# Shaping a minibinder for a DUF3221 protein

The surface this binder covers is made largely of loops, flanked by strands, and mixes hydrophobic side chains with charged ones and exposed backbone. It belongs to a DUF3221 domain-containing protein from Bacillaceae. All structures and outcomes here come from computation, not from measurement.

Target sequence: MKTWLVFIAAVWSVWLVGCSEPVGRYAIEGYVVRKEGGSILVVSSDPQDFRSTGGLKEFYNAILVSNAPARVNIGQKVQVWMDGGIAESYPGQGKAGKVLVVPSSPRDGASLSEEEAIRQALKQEESRLEQMIPVIRAVHYDKQADTWTIQIKDAHERTEFDVRIKDE

Starting minibinder, 68 residues: MFKFLTVLLEGNKLIVNGKEYPIEPDEKSGKYTLEVEDDDNEYIVHVTYHRDEDKPYARLQVEKEKLR

Structure prediction before any mutation:
Amino acid sequence: MKTWLVFIAAVWSVWLVGCSEPVGRYAIEGYVVRKEGGSILVVSSDPQDFRSTGGLKEFYNAILVSNAPARVNIGQKVQVWMDGGIAESYPGQGKAGKVLVVPSSPRDGASLSEEEAIRQALKQEESRLEQMIPVIRAVHYDKQADTWTIQIKDAHERTEFDVRIKDE
Amino acid sequence: MFKFLTVLLEGNKLIVNGKEYPIEPDEKSGKYTLEVEDDDNEYIVHVTYHRDEDKPYARLQVEKEKLR
């Protein structure tokens, strides 16, 4: 077939991305840091600065999402569209309409996925994290040390800490 | 079953981990703050009202107070 078919295939790939997206923008993109029953807690890694409207300098959106698909697990990054409204609360509260898992970037030399490394970090620190809303600030893999570093922050305070996970 | 702090606004009440706090927001300021505590921590709850949107809403933000 002609070089035109290669161009059509590239356009088709763009179409697939566009056609697979639900109508409108997702309500939140973030990591799943808790799961209980049919509910997941999704926490954004990206701070918002609301000082111009009288709010806090660092706000991390968080939504407790009920009726989440069973395939969605702790450590995954997700985009969530709500079915209906979100309660005026923190964390926000609402029902899942659609949930898309955002693929993680592979790390050269890593045996664990980003999801697996995050899940291990959250499990390792479970007692410490029990009463906080954890923000996954950064996820790094050091190939020479064969070690992951997950930088975690309490959504309600400035302190951050690192969790080290061996790549196994 | 989650043990993290949950703050909910219902009408003129803040509900913090199930405990109700009546509030009297100043409509002109568009802001309200409430100091609360649990067994281990003190918090400041910030309520910011946004009335210029297509659907008015309130944003809730929470911060821990430093030990004093």

Each trial mutates the incumbent, the best design so far, and its mutations carry forward only if the variant ranks higher. Target residues are always introduced by the word "target"; all other residues, and all mutations, belong to the binder.

## Trial 1: F4Y+V62Q

Problem: Does the F4Y+V62Q variant hold on to the target more tightly?

Solution: Seemingly not; its predicted grip loosens greatly. In the N-terminal loop, Y4 keeps the contacts of F4 with target L41, P91 and I133 and adds target R34. On strand 6, Q62 hydrogen-bonds to the backbone of target Y90 but loses the backbone bond to target H156. Burying either new polar group may be costly, though the two effects cannot be separated.

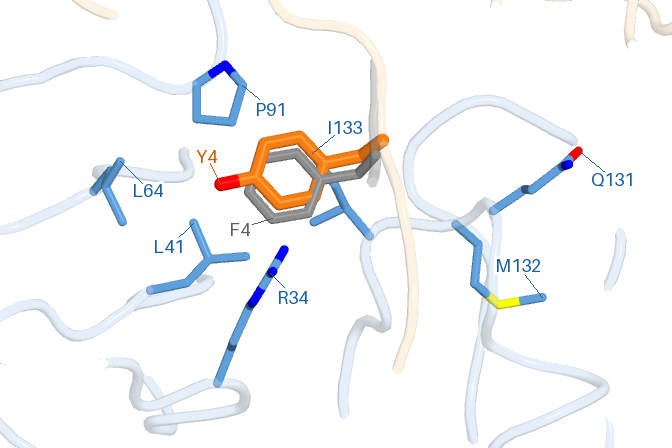
F4Y, with the old side chain gray, the new one orange, and target residues including R34, L41, P91 and I133 blue. The close-ups each come from a single predicted structure, whose polar contacts are dashed; the text goes by what most predictions agree on, which may be fewer bonds.

## Trial 2: M1K+L9I

Problem: Is M1K+L9I bad news for binding?

Solution: Neither good nor bad, by prediction, so the incumbent stays. The backbone of K1 hydrogen-bonds to target E36, which M1 only grazes. On strand 1, I9 preserves the backbone pairing with target E88, an interaction that needs no particular side chain.

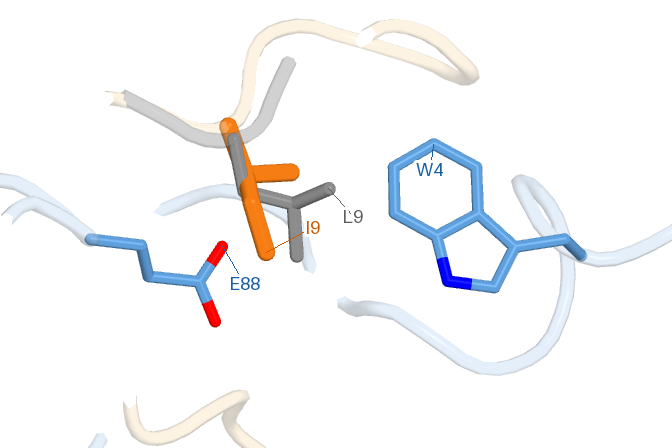
L9I near target W4 and E88, with the old binder laid onto the new pose.

## Trial 3: V7M+E63D

Problem: How does V7M+E63D look for binding?

Solution: Poor; predicted binding deteriorates sharply. M7 on strand 1 still pairs with the backbone of target Y90, and D63 on strand 6 still touches target L56. Elsewhere, A58 loses its backbone bond to target E88, but the contacts at the mutated positions do not explain the drop.

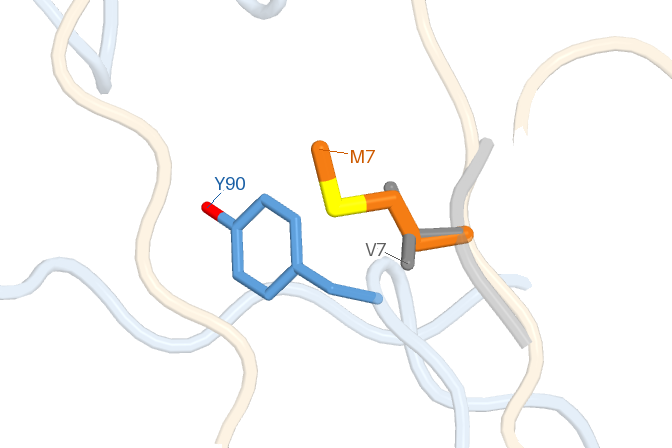
V7M beside target Y90.

## Trial 4: H46Y+K64R

Problem: Relative to the incumbent, is H46Y+K64R a tighter or a looser binder?

Solution: Tighter, as modelled, and both mutations carry forward. Y46 on strand 5 rests against target L56, as histidine does. R64 on strand 6 retains the salt bridges to target D154 and E157 and the backbone pairing with target H156, which L5 now also touches. A larger ring may cover the leucine better, or arginine's broad charged group may better suit the acidic pair; neither mutation is tested alone.

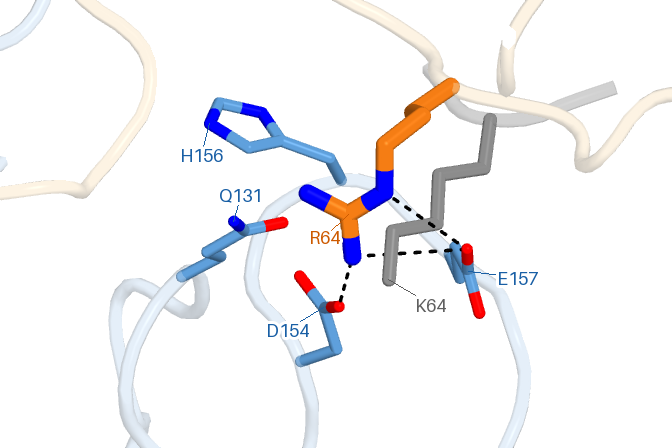
K64R among target Q131, D154, H156 and E157.

## Trial 5: Q61S+E63H

Problem: How should Q61S+E63H rank against the incumbent?

Solution: Far below it in predicted binding. In the incumbent, Q61 on strand 6 nestles among target F50, G55, L56 and F59 and hydrogen-bonds to the backbone of target L56, a residue E63 also touches. The variant cannot be placed reliably, so its contacts are unknown. Serine is plausibly too short to replace glutamine, but H63 may contribute.

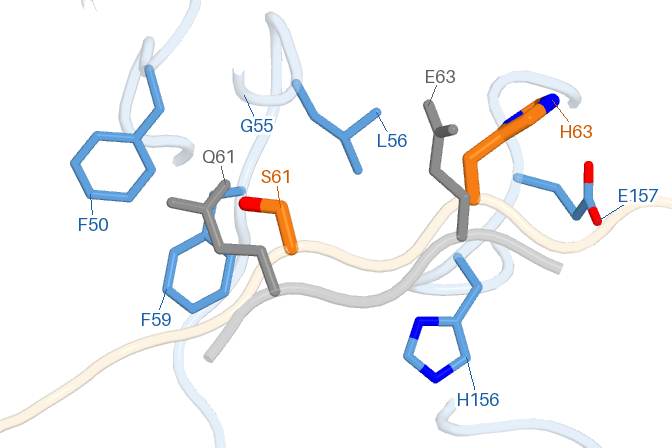
Q61S+E63H with target F50, G55, L56, F59, H156 and E157.

## Trial 6: L60F+Q61M

Problem: Does the L60F+Q61M variant hold on more tightly?

Solution: Seemingly not; its computed grip is much looser. Again, no trustworthy bound arrangement emerges. Methionine lacks the amide with which Q61 bonds to target L56, while phenylalanine may crowd the place where L60 meets target E88 and S89. Either could be responsible.

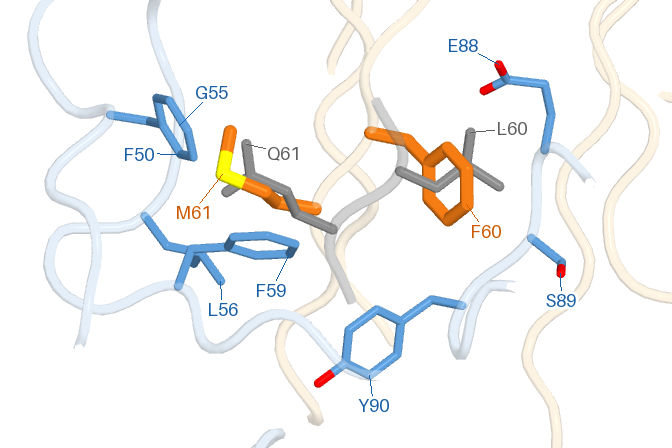
L60F+Q61M with target residues including F50, L56, F59, E88 and S89.

## Trial 7: E10R+Q61E

Problem: May I ask whether E10R+Q61E is bad news for binding?

Solution: It is predicted to be neither good nor bad, and is not kept. Position 10 on strand 1 makes no lasting target contact with either charge. E61 loses target G55 but retains target F50, L56 and F59, along with the hydrogen bond. Glutamate shares glutamine's length and can also accept a hydrogen bond, which probably explains the tolerance.

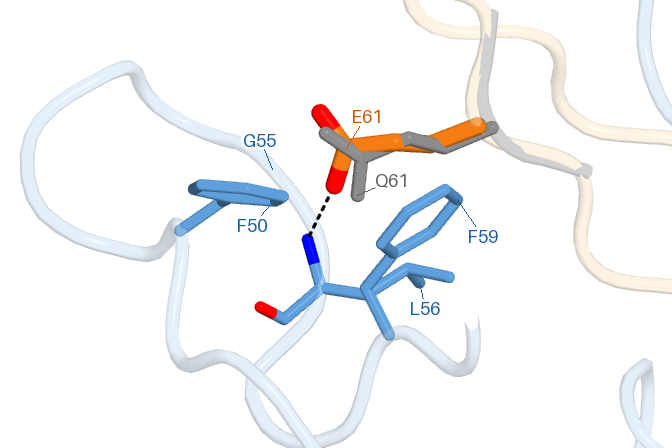
Q61E beside target F50, G55, L56 and F59.

## Trial 8: F2W+Q61E

Problem: How does F2W+Q61E look for binding?

Solution: Unremarkable, with predicted binding about unchanged and the incumbent retained. In the N-terminal loop, W2 lies against target R34, E36 and L64 just as F2 does, suggesting that either large aromatic ring can cover this patch. E61 behaves as in trial 7.

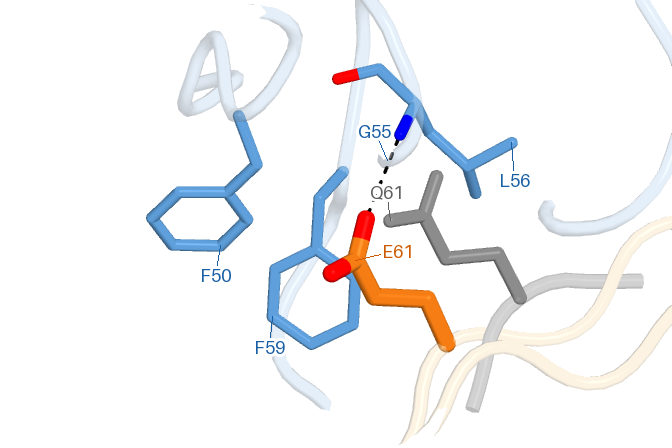
Q61E among target F50, G55, L56 and F59.

## Trial 9: R59S+V62Y

Problem: Is R59S+V62Y a tighter or a looser binder than the incumbent?

Solution: Much looser, by prediction. On strand 6, S59 touches target F59 where R59 touches target F50. Y62 stays against target H156 but exchanges its backbone bond there for a bond to the backbone of target Q131. Q62 loses the same bond in trial 1, hinting that larger residues displace the strand, although both trials include a second mutation.

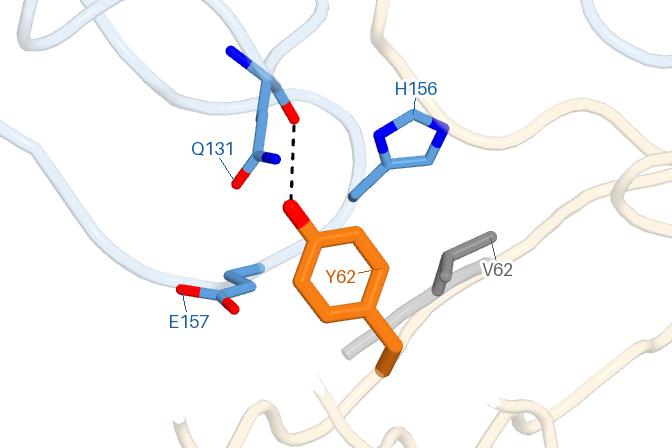
V62Y near target Q131, H156 and E157, with the old binder laid onto the new pose.

## Trial 10: M1S+L8I

Problem: How should M1S+L8I rank against the incumbent?

Solution: Above it in predicted binding, so both mutations join H46Y+K64R. S1 gains a backbone hydrogen bond to target E36, and I8 on strand 1 keeps leucine's contact with target S89. K1 makes that same bond in trial 2 with no overall gain, so the bond alone is a weak explanation. Isoleucine, being beta-branched, may steady the strand, but the credit cannot be divided.

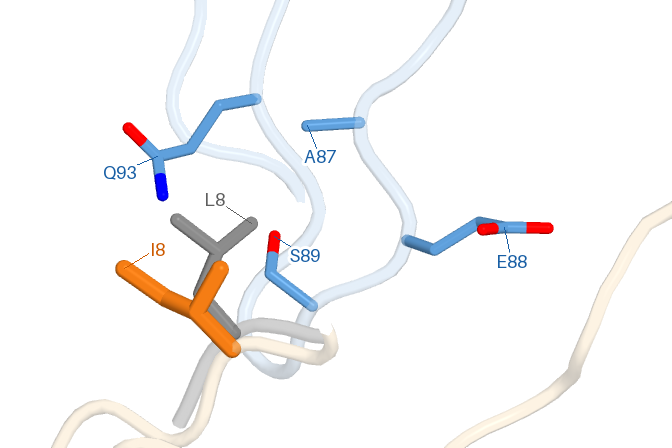
L8I beside target A87, E88, S89 and Q93.

## Trial 11: K3Q+L5K

Problem: Does the K3Q+L5K variant hold on more tightly?

Solution: Seemingly not; its modelled grip loosens greatly. In the N-terminal loop, neutral Q3 still touches target E130 but cannot make lysine's salt bridge. K5 gives up leucine's contact with target H156 and only brushes target Y90, P91, Q131 and I133. Both losses could matter.

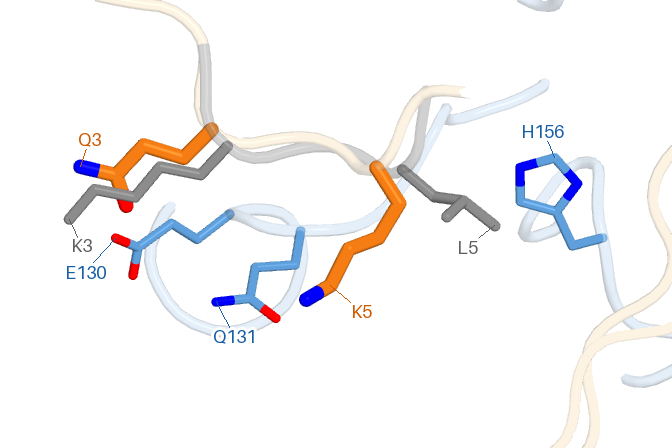
K3Q+L5K with target E130, Q131 and H156.

## Trial 12: V7S+R64Q

Problem: Is V7S+R64Q bad news for binding?

Solution: Yes, the prediction is very bad news. S7 loses the backbone pairing with target Y90. Q64 keeps its pairing with target H156 and hydrogen-bonds to target E157, but the salt bridges to target D154 and E157 disappear. Serine's weaker strand preference and the missing positive charge are both plausible causes.

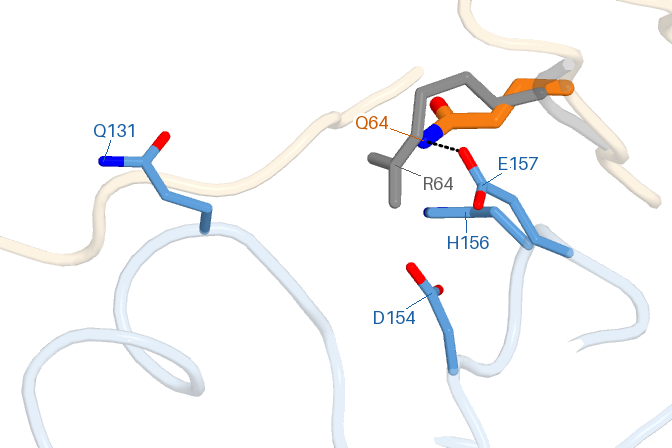
R64Q among target Q131, D154, H156 and E157.

## Trial 13: F4V+Y46S

Problem: How does F4V+Y46S look for binding?

Solution: Poor; computed binding deteriorates steeply. V4 touches target Q131 and I133 but no longer reaches target L41 or P91. S46 loses tyrosine's contacts with target G55 and L56. Both mutations replace a ring with a small side chain, probably leaving hydrophobic surface uncovered.

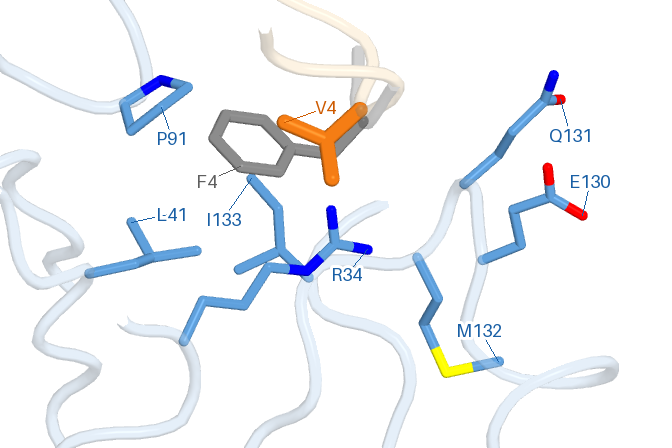
F4V with target residues including L41, P91, Q131 and I133.

## Trial 14: F4M+L5P

Problem: Relative to the incumbent, is F4M+L5P tighter or looser?

Solution: Looser, as modelled. M4 keeps target L41, P91 and I133 and adds target L64, while P5 keeps target H156 and adds target Q131, M132 and I133. These wider contacts do not explain the decline. Flexible methionine may fit less snugly than a flat ring, or proline may strain the loop.

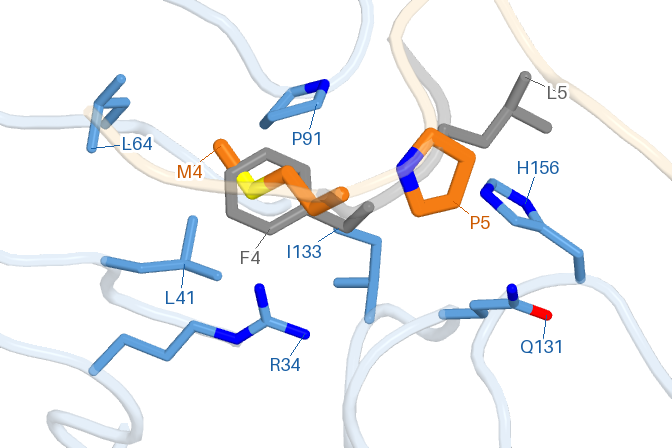
F4M+L5P with target residues including L41, L64, P91, I133 and H156.

## Trial 15: L9R+Y57S

Problem: How should L9R+Y57S rank against the incumbent?

Solution: Below it in predicted binding. R9 keeps the backbone pairing with target E88 and adds a salt bridge to it, while position 57 on strand 6 only grazes that residue before and after. Elsewhere, S1 loses its bond to target E36, and Y46 its contact with target G55. The new salt bridge may be outweighed by these losses or by less stable binder strands.

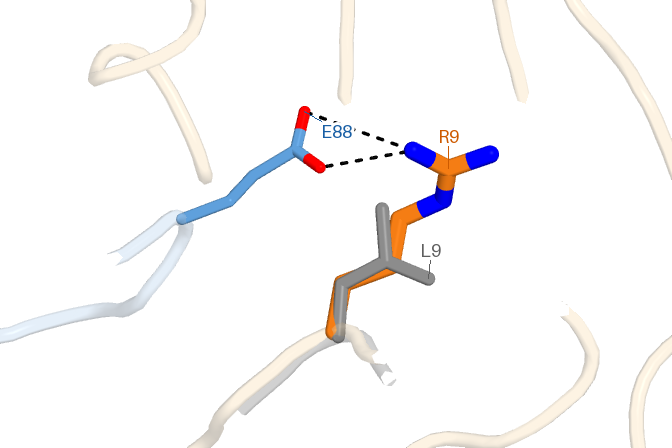
L9R beside target E88.

## Trial 16: F4I+L5Y

Problem: Does the F4I+L5Y variant hold on more tightly?

Solution: Seemingly not; its predicted grip is far looser. The binder shifts, with I4 touching target P91 and Q93 but leaving target L41 and I133. Y5 pairs with the backbone of target Y90 in place of leucine's contact with target H156. F2 moves onto target L41 and P91, suggesting that this patch favors an aromatic ring.

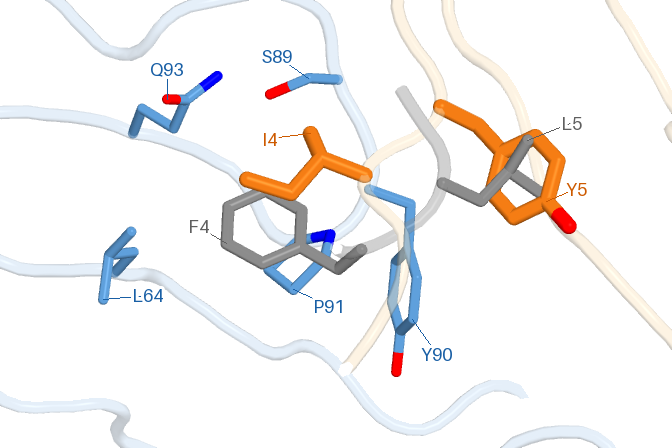
F4I+L5Y near target L64, S89, Y90, P91 and Q93, with the old binder laid onto the new pose.

## Trial 17: P56E+Q61N

Problem: May I ask whether P56E+Q61N is bad news for binding?

Solution: Yes, very bad news, by prediction. Loop position 56 only skims target E88 either way. N61 keeps touching target L56 and F59 but loses target F50, G55 and the hydrogen bond. Asparagine is one carbon shorter than glutamine and probably falls short, though replacing proline with an acid near target E88 could also hurt.

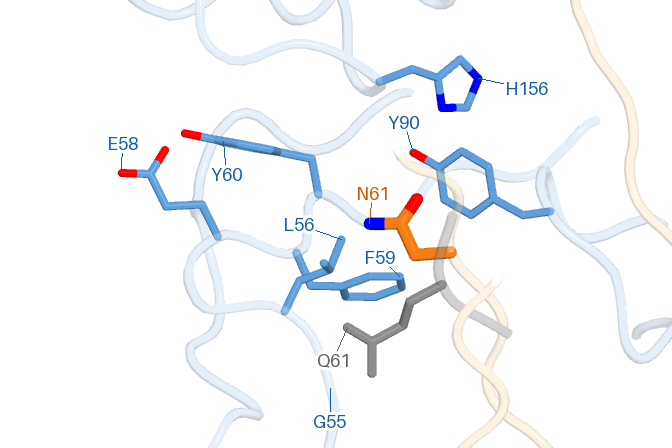
Q61N with target residues including G55, L56 and F59.

## Trial 18: F2H+L5G

Problem: How does F2H+L5G look for binding?

Solution: Poor; modelled binding deteriorates severely. H2 finds no stable contact, whereas F2 covers target R34, E36, S39 and L64. G5 trades leucine's packing against target H156 for a backbone hydrogen bond. The binder shifts, taking K3 off target E130 and F4 off target L41 and P91. A more polar ring, a floppier backbone or both may unseat the loop.

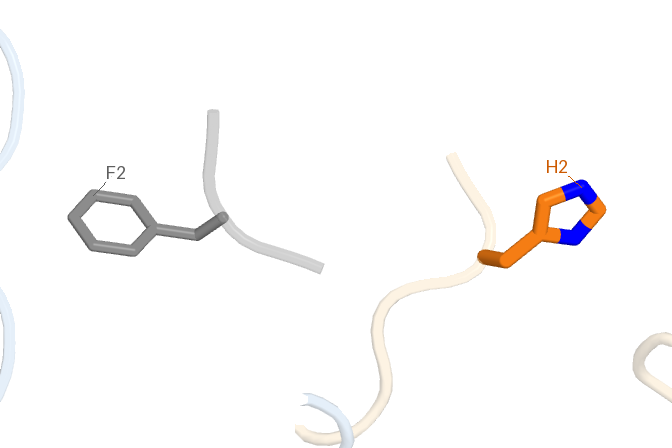
F2H, with the old binder laid onto the new pose and no target residue close enough to draw.

## Trial 19: K3R+R64G

Problem: Is K3R+R64G a tighter or a looser binder than the incumbent?

Solution: Far looser, by prediction. R3 preserves the salt bridge to target E130. G64 retains only the backbone pairing with target H156, losing its side-chain packing and the salt bridges to target D154 and E157. That loss is the likelier cause and echoes trial 12, although neither trial isolates it.

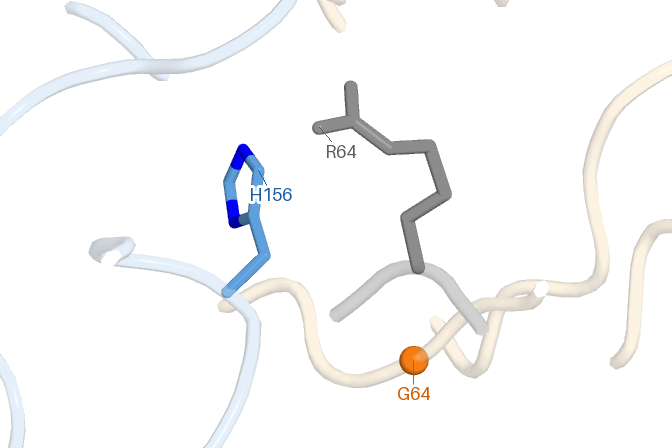
R64G beside target H156, with the old binder laid onto the new pose.

## The design with M1S+L8I+H46Y+K64R

The best design overall comes from trial 10 and includes the mutations of trial 4. It ranks above the start in predicted binding, and its interface is modelled with confidence.

Final sequence: SFKFLTVILEGNKLIVNGKEYPIEPDEKSGKYTLEVEDDDNEYIVYVTYHRDEDKPYARLQVEREKLR

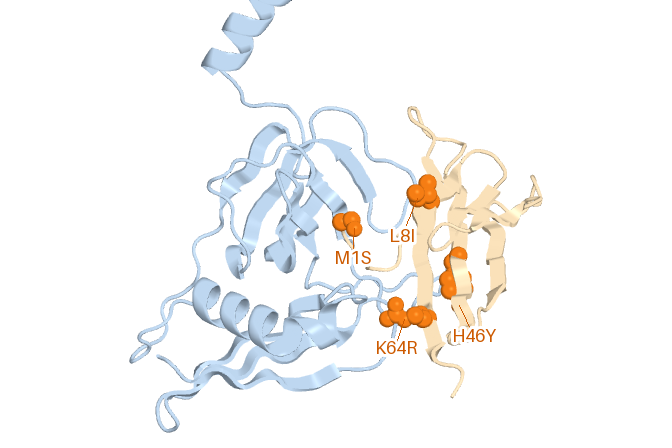
The final complex, with the target pale blue, the binder pale orange and the side chains of M1S+L8I+H46Y+K64R as orange spheres.

## What this target wants from a binder

Because the mutations come in pairs, preferences at single positions are inferences. In the N-terminal loop, the predictions favor a large aromatic at position 2 against target R34, E36 and L64, a positive charge at 3 for target E130, phenylalanine at 4 on target L41, P91 and I133, and leucine at 5 by target H156.

On strand 1, they favor hydrophobic strand formers, with V7, I8 and L9 running along target E88 to Y90. On strand 6, they favor glutamine or glutamate at 61 to reach the backbone of target L56, compact valine at 62 beside target H156, and a long positive side chain at 64 for target D154 and E157. Y46 supplies a ring against target G55 and L56.

The predictions disfavor variants that shorten position 61, enlarge 62, remove the charge at 3 or 64, or replace F4 or L5. New contacts alone are no sign of stronger predicted binding, especially when they displace existing ones.